# A helical minibinder against a rubrerythrin domain

The starting design is a 63-residue minibinder that lays its second helix across a mostly helical surface of its target, a bacterial protein containing a rubrerythrin diiron-binding domain.

Target sequence: MNIFDFAMQMEKDGEEYYREIARKTKDRGIETIMNMLAEEEVKHYQILLEMKTRTPKVPETKILANVKNIFAEMKERHEEPSPDQPQIEMYKKARELEKKSQDFYEEKSGVVETEEQKEILLKLADEEKRHFHIIENIITFVSRPHTWLENAEFKHLEDY

Starting design: SYEEEIARLEAELRILRPELAEVKKEAEETGEIYVKMLAHFIGFEIEEAERKLAEAKRKLAAQ

Folding the sequences together gives this model.
Amino acid sequence: MNIFDFAMQMEKDGEEYYREIARKTKDRGIETIMNMLAEEEVKHYQILLEMKTRTPKVPETKILANVKNIFAEMKERHEEPSPDQPQIEMYKKARELEKKSQDFYEEKSGVVETEEQKEILLKLADEEKRHFHIIENIITFVSRPHTWLENAEFKHLEDY
Amino acid sequence: SYEEEIARLEAELRILRPELAEVKKEAEETGEIYVKMLAHFIGFEIEEAERKLAEAKRKLAAQ
């Protein structure tokens, strides 16, 4: 299986996993974010498919533009305990998979044949890094037993 | 050297192949998408290592 065929399978499985989390979560904000992440994986799949036959451009995305506002709304709701706290492992697994995807794209960017392919893979790696941080924020939100941490800062919100 | 690369790749495969077998068993038992994705990652790493190993062996034999 070549790099692009594997990456396409990885993105399709990632979409399916995010849709599964979206169905299992009891938090409307998390559900919305998981479906946004799933749509990002669909975008990545299409980019990789195009790379097999031509040289695509990575479009600017607005899929994640509203994530910061969703976290703000979740913070104001302040539900305690989070209904997702018992399922925190599925978010930790998602975080691990995003790290693996980021590492894959960074590594394979060093062995593809063209500079254009390298730039595309590095851009995909950067997008997976943003997904990693979004999931870290979800884990922080879900981990609170009765209060969000006193300085409830969501890391890297401006990176979305 | 090609000999050093071959030894490194063979050592890597000795670790990855049992790991894949274990993760595949867990995937079959649980049906979890996460575990299936881990098996796919490990399987791809094995394929890449085997390809590199075959190439390194060919280059060594040509010298």
């Amino acid at each position: 299986m070549n790099i692009f065929d594997f990456a396409m399978q990885m993105e399709k499985d990632g979409e399916e996993y995010y849709r599964e989390i979206a169905r299992k979560t009891k938090d409307r904000g998390i559900e919305t974010i998981m479906n946004m992440l799933a749509e990002e994986e669909v975008k990545h799949y299409q980019i990789l498919l195009e790379m097999k036959t031509r040289t695509p451009k990575v479009p600017e995305t607005k899929i994640l533009a509203n994530v910061k506002n969703i976290f703000a709304e979740m913070k104001e709701r302040h539900e305690e305990p989070s209904p997702d706290q018992p399922q925190i492992e599925m978010y930790k697994k998602a975080r691990e998979l995003e790290k693996k995807s980021q590492d894959f794209y960074e590594e394979k960017s060093g062995v593809v044949e063209t500079e254009e392919q390298k730039e595309i893979l590095l851009k995909l790696a950067d997008e997976e890094k943003r997904h990693f941080h979004i999931i870290e924020n979800i884990i922080t939100f879900v981990s609170r037993p009765h209060t969000w941490l006193e300085n409830a800062e969501f890391k890297h919100l401006e990176d979305y | 050297s090609y000999e050093e690369e071959i030894a490194r790749l063979e050592a890597e495969l000795r670790i990855l192949r049992p790991e894949l077998a274990e993760v595949k068993k867990e995937a079959e038992e649980t049906g979890e998408i996460y575990v299936k994705m881990l098996a796919h990652f490990i399987g791809f790493e094995i394929e890449e290592a085997e390809r590199k190993l075959a190439e390194a062996k060919r280059k060594l034999a040509a010298q």

At one end of the interface, binder Glu32, in the loop before helix 2, forms a salt bridge with target Lys93. Binder Ile33 and Tyr34 both lie against target Tyr17, and Tyr34 also hydrogen-bonds to target Glu96. Along the middle, binder Met37, Leu38 and Phe41 cover a stretch that includes target Phe6, Met10, Leu97 and Lys100, while binder His40 hydrogen-bonds to target Asp13. At the far end, binder Phe44 meets target Ile3, Phe6, Phe104 and Lys108, and binder Glu47 reaches the backbone of target Met1.

All structures and binding outcomes here are computed predictions, and none comes from an experiment. Each round makes one substitution in the binder and compares the result with the working design, the best one found up to that point.

## The two ends of the contact helix

Round 1 tests Tyr34Trp, and the variant is predicted to associate less readily than the working design. The tyrosine rests against target Tyr17, Lys93, Glu96 and Leu97 and donates a hydrogen bond to Glu96. With tryptophan, the complex cannot be placed with confidence, so its new contacts are uncertain. The larger ring, which lacks the hydroxyl, may simply fit this space poorly. Tyr34 stays.

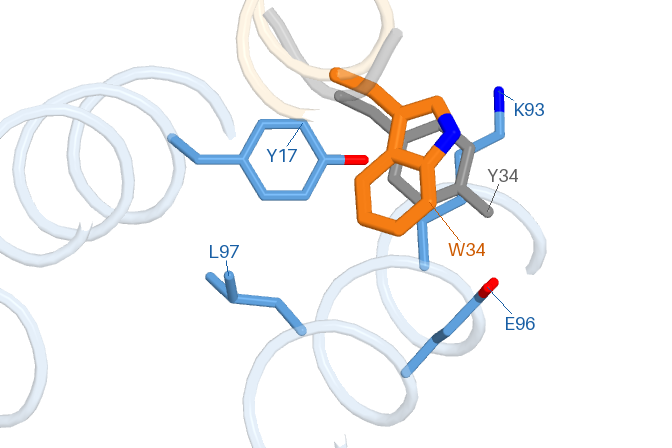
Tyr34Trp is shown with target Tyr17, Lys93, Glu96 and Leu97, with the old side chain in gray, the new one in orange and target residues in blue. Each close-up shows one of several predicted models, with close polar atoms joined by dashes; the text goes by what most predictions agree on, which may be fewer bonds.

Round 2 makes Arg51Gln, and the modelled hold on the target becomes tighter. Neither the arginine nor the glutamine, farther along helix 2, keeps a steady contact with the target. The one new feature is that binder Glu48 comes near target Glu107, a pairing of like charges that would ordinarily be unfavorable. The contacts therefore do not explain the gain. Gln51 enters the working design.

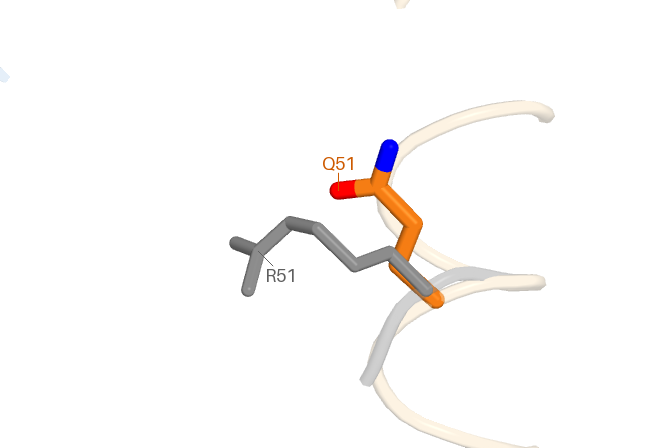
Arg51Gln is shown in close-up, with no target residue near enough to be drawn.

In round 3, with Glu47Leu in place, predicted binding rises. The glutamate's hydrogen bond to the backbone of target Met1 gives way to a glancing contact between leucine and the same residue. A charged group must shed water to make such a bond, so its net benefit may be small. Leucine avoids that cost and also favors a helix, either of which could contribute. Leu47 is carried forward.

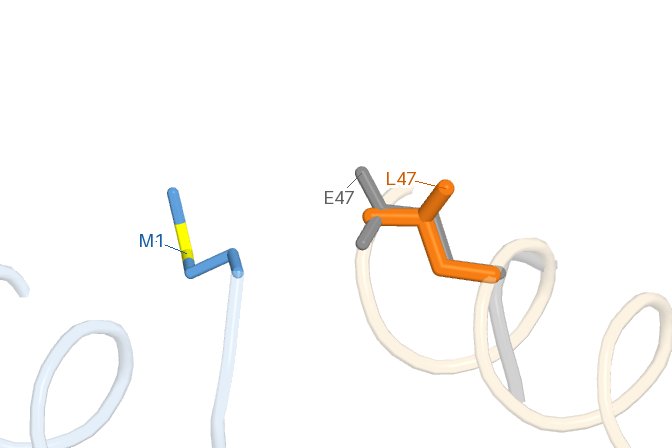
Glu47Leu is shown beside target Met1.

Round 4 introduces Phe44His, whose computed interface is likely worse than that of the working design. The phenylalanine at this stage touches target Met1, Asn2, Ile3, Phe6 and Phe104. Histidine keeps the two aromatic partners and reaches Lys108, but loses the first three residues of the target chain. A smaller, more polar ring appears to cover this largely nonpolar patch less well, and Phe44 is retained.

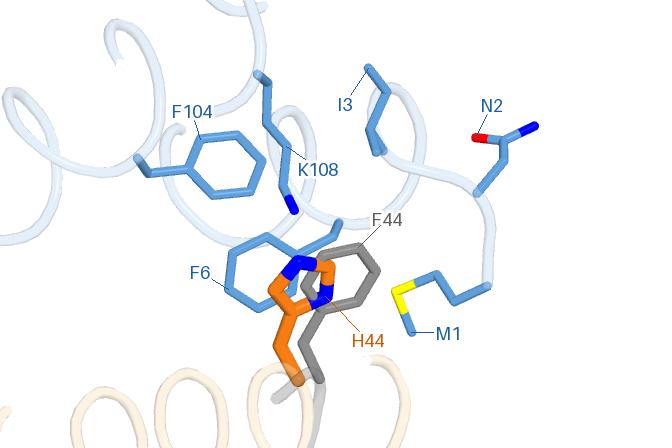
Phe44His is shown among target Met1, Asn2, Ile3, Phe6, Phe104 and Lys108.

## The loop and the body of helix 2

For Glu32Tyr, in round 5, the expected change in binding is a decrease. The loop glutamate pairs with target Lys93, whereas the neutral tyrosine finds no lasting partner. Other contacts disappear as well: binder Tyr34 no longer packs against target Glu96, binder Leu38 leaves target Lys100, and binder Phe44 leaves target Asn2. The cost may reflect this wider loosening and cannot be assigned to the salt bridge alone. Glu32 stays.

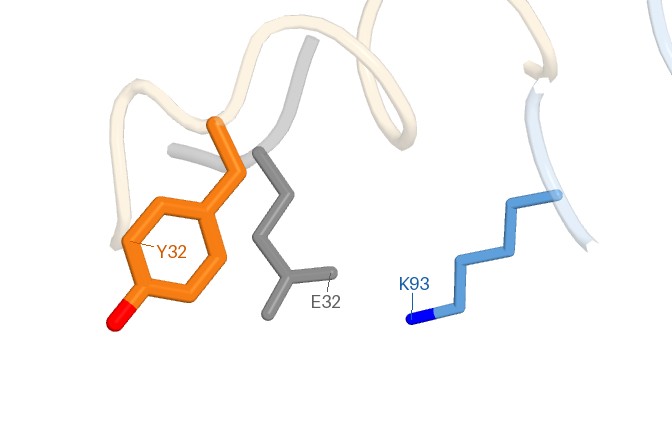
Glu32Tyr is shown with target Lys93.

Grafting Ile33Leu onto the working design in round 6 leaves its predicted grip about unchanged. Both side chains lie against target Glu16 and Tyr17, and leucine adds Asp13. Meanwhile, binder Met37 loses target Gly14 and binder His40 loses target Gln9. The two isomers offer similar nonpolar surface, and the small gains and losses plausibly cancel. The working design keeps Ile33.

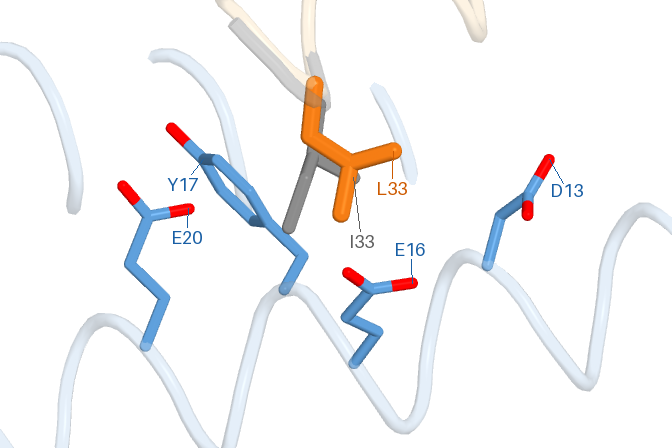
Ile33Leu is shown with target Asp13, Glu16, Tyr17 and Glu20.

The Phe41Met variant of round 7 is predicted to associate less readily than the working design. Phenylalanine, in the middle of the binding face, spans target Phe6, Met10 and Lys100. Methionine keeps Phe6 and Lys100 but misses Met10. Binder Ile33 picks up target Glu20, but packing is lost between binder Tyr34 and target Glu96 and between binder Leu38 and target Lys100. In this pose, a slender, flexible chain seems a poor replacement for a broad ring. Phe41 remains.

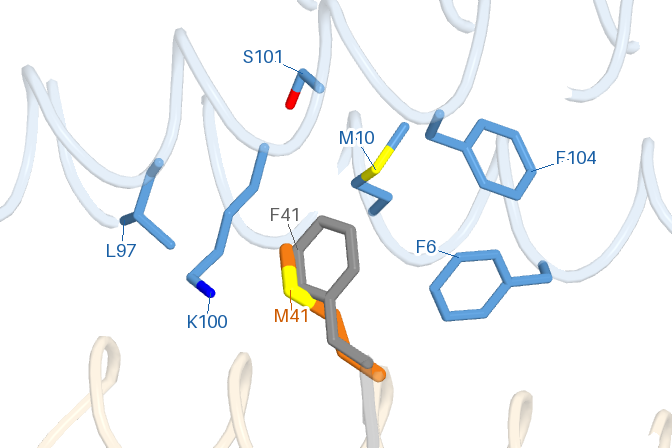
Phe41Met is shown with target Phe6, Met10, Leu97, Lys100, Ser101 and Phe104.

Round 8 tries Gly43Glu, and the modelled hold is neither appreciably tighter nor looser. Position 43 belongs to helix 2 but has no steady contact with the target in either form. Glutamate generally suits a helix better than glycine does, yet any such advantage does not show in the predicted binding. The substitution is not adopted.

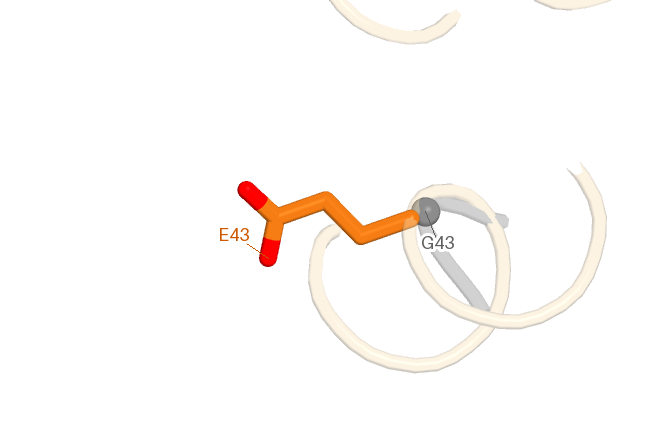
Gly43Glu is shown in close-up, with no target residue within drawing range.

## The nonpolar face of helix 2

With Met37Ala in place in round 9, predicted binding rises. Methionine lies against target Asp13, Gly14 and Leu97, and alanine still reaches Asp13 and Leu97 with only a methyl group. Binder Ile33 gains target Glu20, while the salt bridge from binder Glu32 to target Lys93 is lost. One reading is that methionine is bulkier than this spot needs, and that a short, helix-favoring residue lets the surfaces settle together. The result also shows that the salt bridge is not essential to a favorable prediction. Ala37 joins Leu47 and Gln51 in the working design.

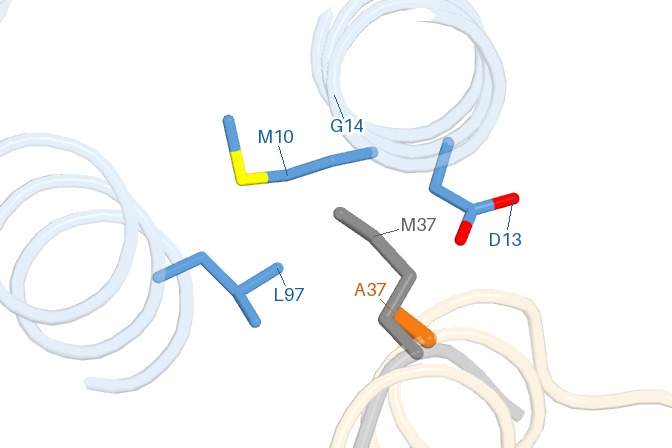
Met37Ala is shown with target Met10, Asp13, Gly14 and Leu97.

Round 10 returns to Ile33Leu, now alongside Ala37, and the computed interface is likely about equal to that of the working design. Leucine touches the same target residues as isoleucine, namely Glu16, Tyr17 and Glu20. The salt bridge between binder Glu32 and target Lys93 reappears without evident benefit. In both backgrounds, then, this position seems indifferent to where the side chain branches. Ile33 is kept.

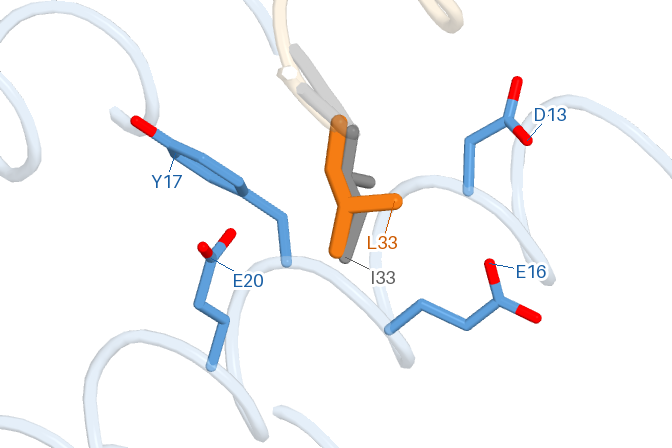
Ile33Leu is shown in the Ala37 background with target Asp13, Glu16, Tyr17 and Glu20.

For Phe41Leu, in round 11, the expected change in binding is a decrease. Like methionine, leucine keeps target Phe6 and Lys100 but fails to reach Met10. Binder Tyr34 again loses its packing against target Glu96, and binder Phe44 loses target Met1. Two nonaromatic hydrophobic residues now share a shortfall, suggesting that the ring's shape and reach matter in this pose. Phe41 stays.

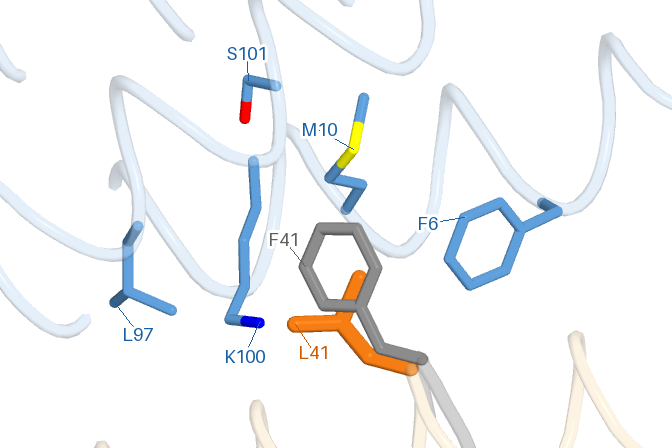
Phe41Leu is shown with target Phe6, Met10, Leu97, Lys100 and Ser101.

Grafting Phe44Leu onto the working design in round 12 loosens its predicted grip. Leucine holds on to target Phe6 and Phe104 but, as histidine did, gives up Met1, Asn2 and Ile3. Since leucine is nonpolar, polarity alone cannot account for both results. The likelier common cause is that neither replacement extends from the aromatic pair to the target's N-terminus. The working design retains Phe44.

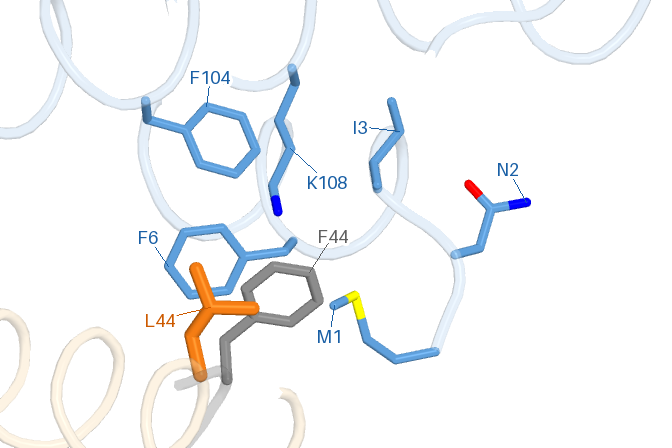
Phe44Leu is shown among target Met1, Asn2, Ile3, Phe6, Phe104 and Lys108.

## Charged target residues along the interface

Round 13 tests Tyr34Arg, and the variant is predicted to associate far less readily than the working design. Arginine still touches target Tyr17 and Lys93, but loses the packing against Glu96 and Leu97 and the hydrogen bond to Glu96. Although it could in principle pair with that glutamate, its positive charge is instead modelled close to Lys93. Lost packing and repulsion probably compound each other. Tyr34 is kept.

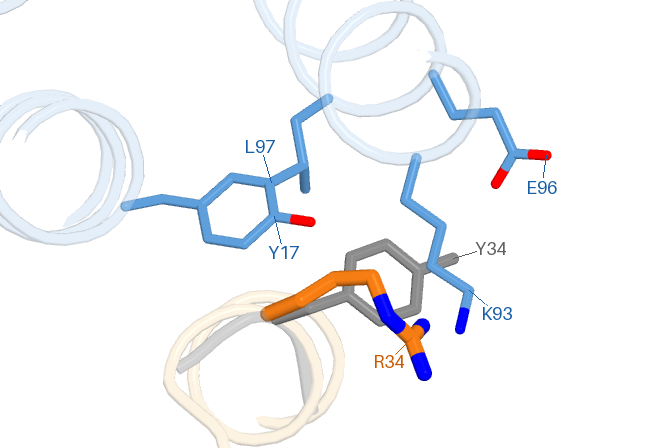
Tyr34Arg is shown with target Tyr17, Lys93, Glu96 and Leu97.

Round 14 makes Lys36His, and the modelled hold stays about as tight as before. The lysine only grazes target Asp13, and histidine has no consistent contact at all. Binder Glu32 regains its salt bridge with target Lys93, again with no clear advantage. Position 36 appears peripheral in this pose, and the working design keeps its lysine.

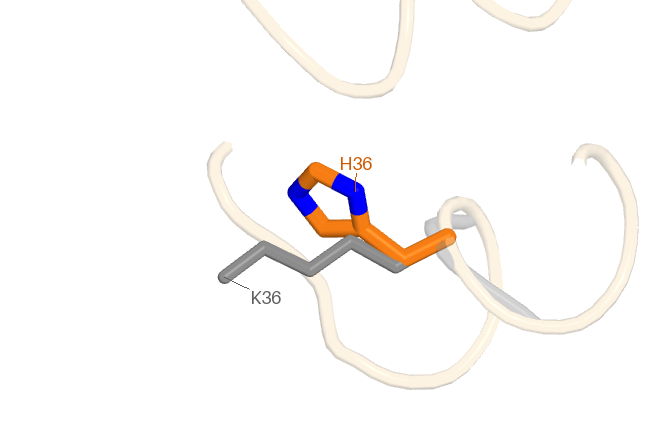
Lys36His is shown in close-up, with no target residue close enough to appear.

With Phe41Asp in place in round 15, predicted binding stays roughly level. Aspartate trades the ring's packing against target Phe6, Met10 and Lys100 for a salt bridge with Lys100, and the binder shifts on the target. Binder Ile33 moves from target Glu16 and Glu20 to Leu97, and binder Tyr34 leaves target Tyr17. Binder Lys36 now rests against target Asp13 and forms a salt bridge with Glu16.

The new charge pairs may compensate for the missing ring, an option that methionine and leucine lack. This result thus describes a different arrangement, and does not show that aspartate fits the original one. Phe41 remains in the working design.

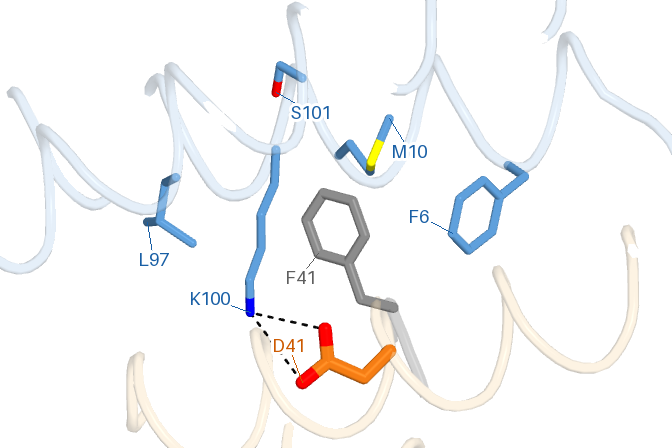
Phe41Asp is shown with target Phe6, Met10, Leu97, Lys100 and Ser101.

Round 16 introduces Tyr34Asn, whose computed interface is likely far worse than that of the working design. Asparagine keeps target Tyr17 and Lys93 but loses Leu97 and both kinds of contact with Glu96. The return of the salt bridge from binder Glu32 to target Lys93 does not make up the difference. Asparagine is neutral, so repulsion is not needed for a large loss here. Taken with tryptophan and arginine, it suggests that this site depends on tyrosine's combination of ring size and hydroxyl position. Tyr34 stays.

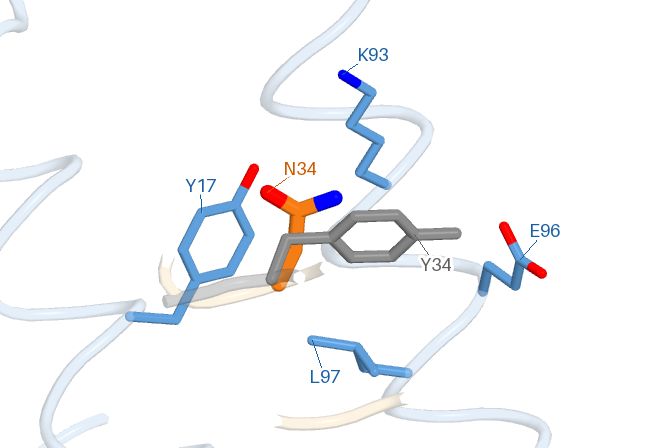
Tyr34Asn is shown with target Tyr17, Lys93, Glu96 and Leu97.

## The assembled interface

The best design overall is Met37Ala + Glu47Leu + Arg51Gln. It is predicted to bind far better than the starting design, and its interface is modelled with confidence.

Final design: SYEEEIARLEAELRILRPELAEVKKEAEETGEIYVKALAHFIGFEILEAEQKLAEAKRKLAAQ

The three aromatic residues Tyr34, Phe41 and Phe44 all survive from the start. Binder His40 keeps its hydrogen bond to target Asp13 and also touches Gln9. Binder Glu48 forms a salt bridge with target Lys108, although it remains near the like-charged Glu107.

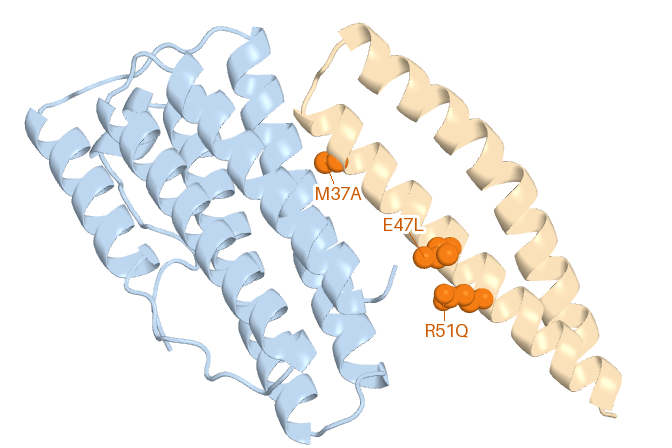
The final complex is shown with the target in pale blue, the binder in pale orange and the side chains that differ from the start as orange spheres.

## What the target wants from a binder

The predictions favor a helix that presents three aromatic side chains along one face. Position 34 is the most sensitive of those tested, and calls for a tyrosine that packs between target Tyr17 and Leu97 and hydrogen-bonds to Glu96. Position 44 favors a phenylalanine linking target Phe6 and Phe104 to the N-terminal residues. Position 41 favors a phenylalanine that reaches target Met10, although aspartate paired with Lys100 is predicted to do about as well in a shifted pose.

Around these anchors, the predictions favor a small residue at 37, leucine over glutamate at 47, and either isoleucine or leucine at 33. They also favor glutamine over arginine at 51, for reasons the contacts do not reveal. The substitutions tried at 36 and 43 make little predicted difference, and the polar contacts of His40 and Glu48 remain untested by substitution.

The changes to avoid are tryptophan, arginine or asparagine at 34, methionine or leucine at 41, histidine or leucine at 44, and tyrosine at 32. A salt bridge or hydrogen bond at the rim is no guarantee of better predicted binding, and on this target the predictions depend more consistently on how well the aromatic side chains fit.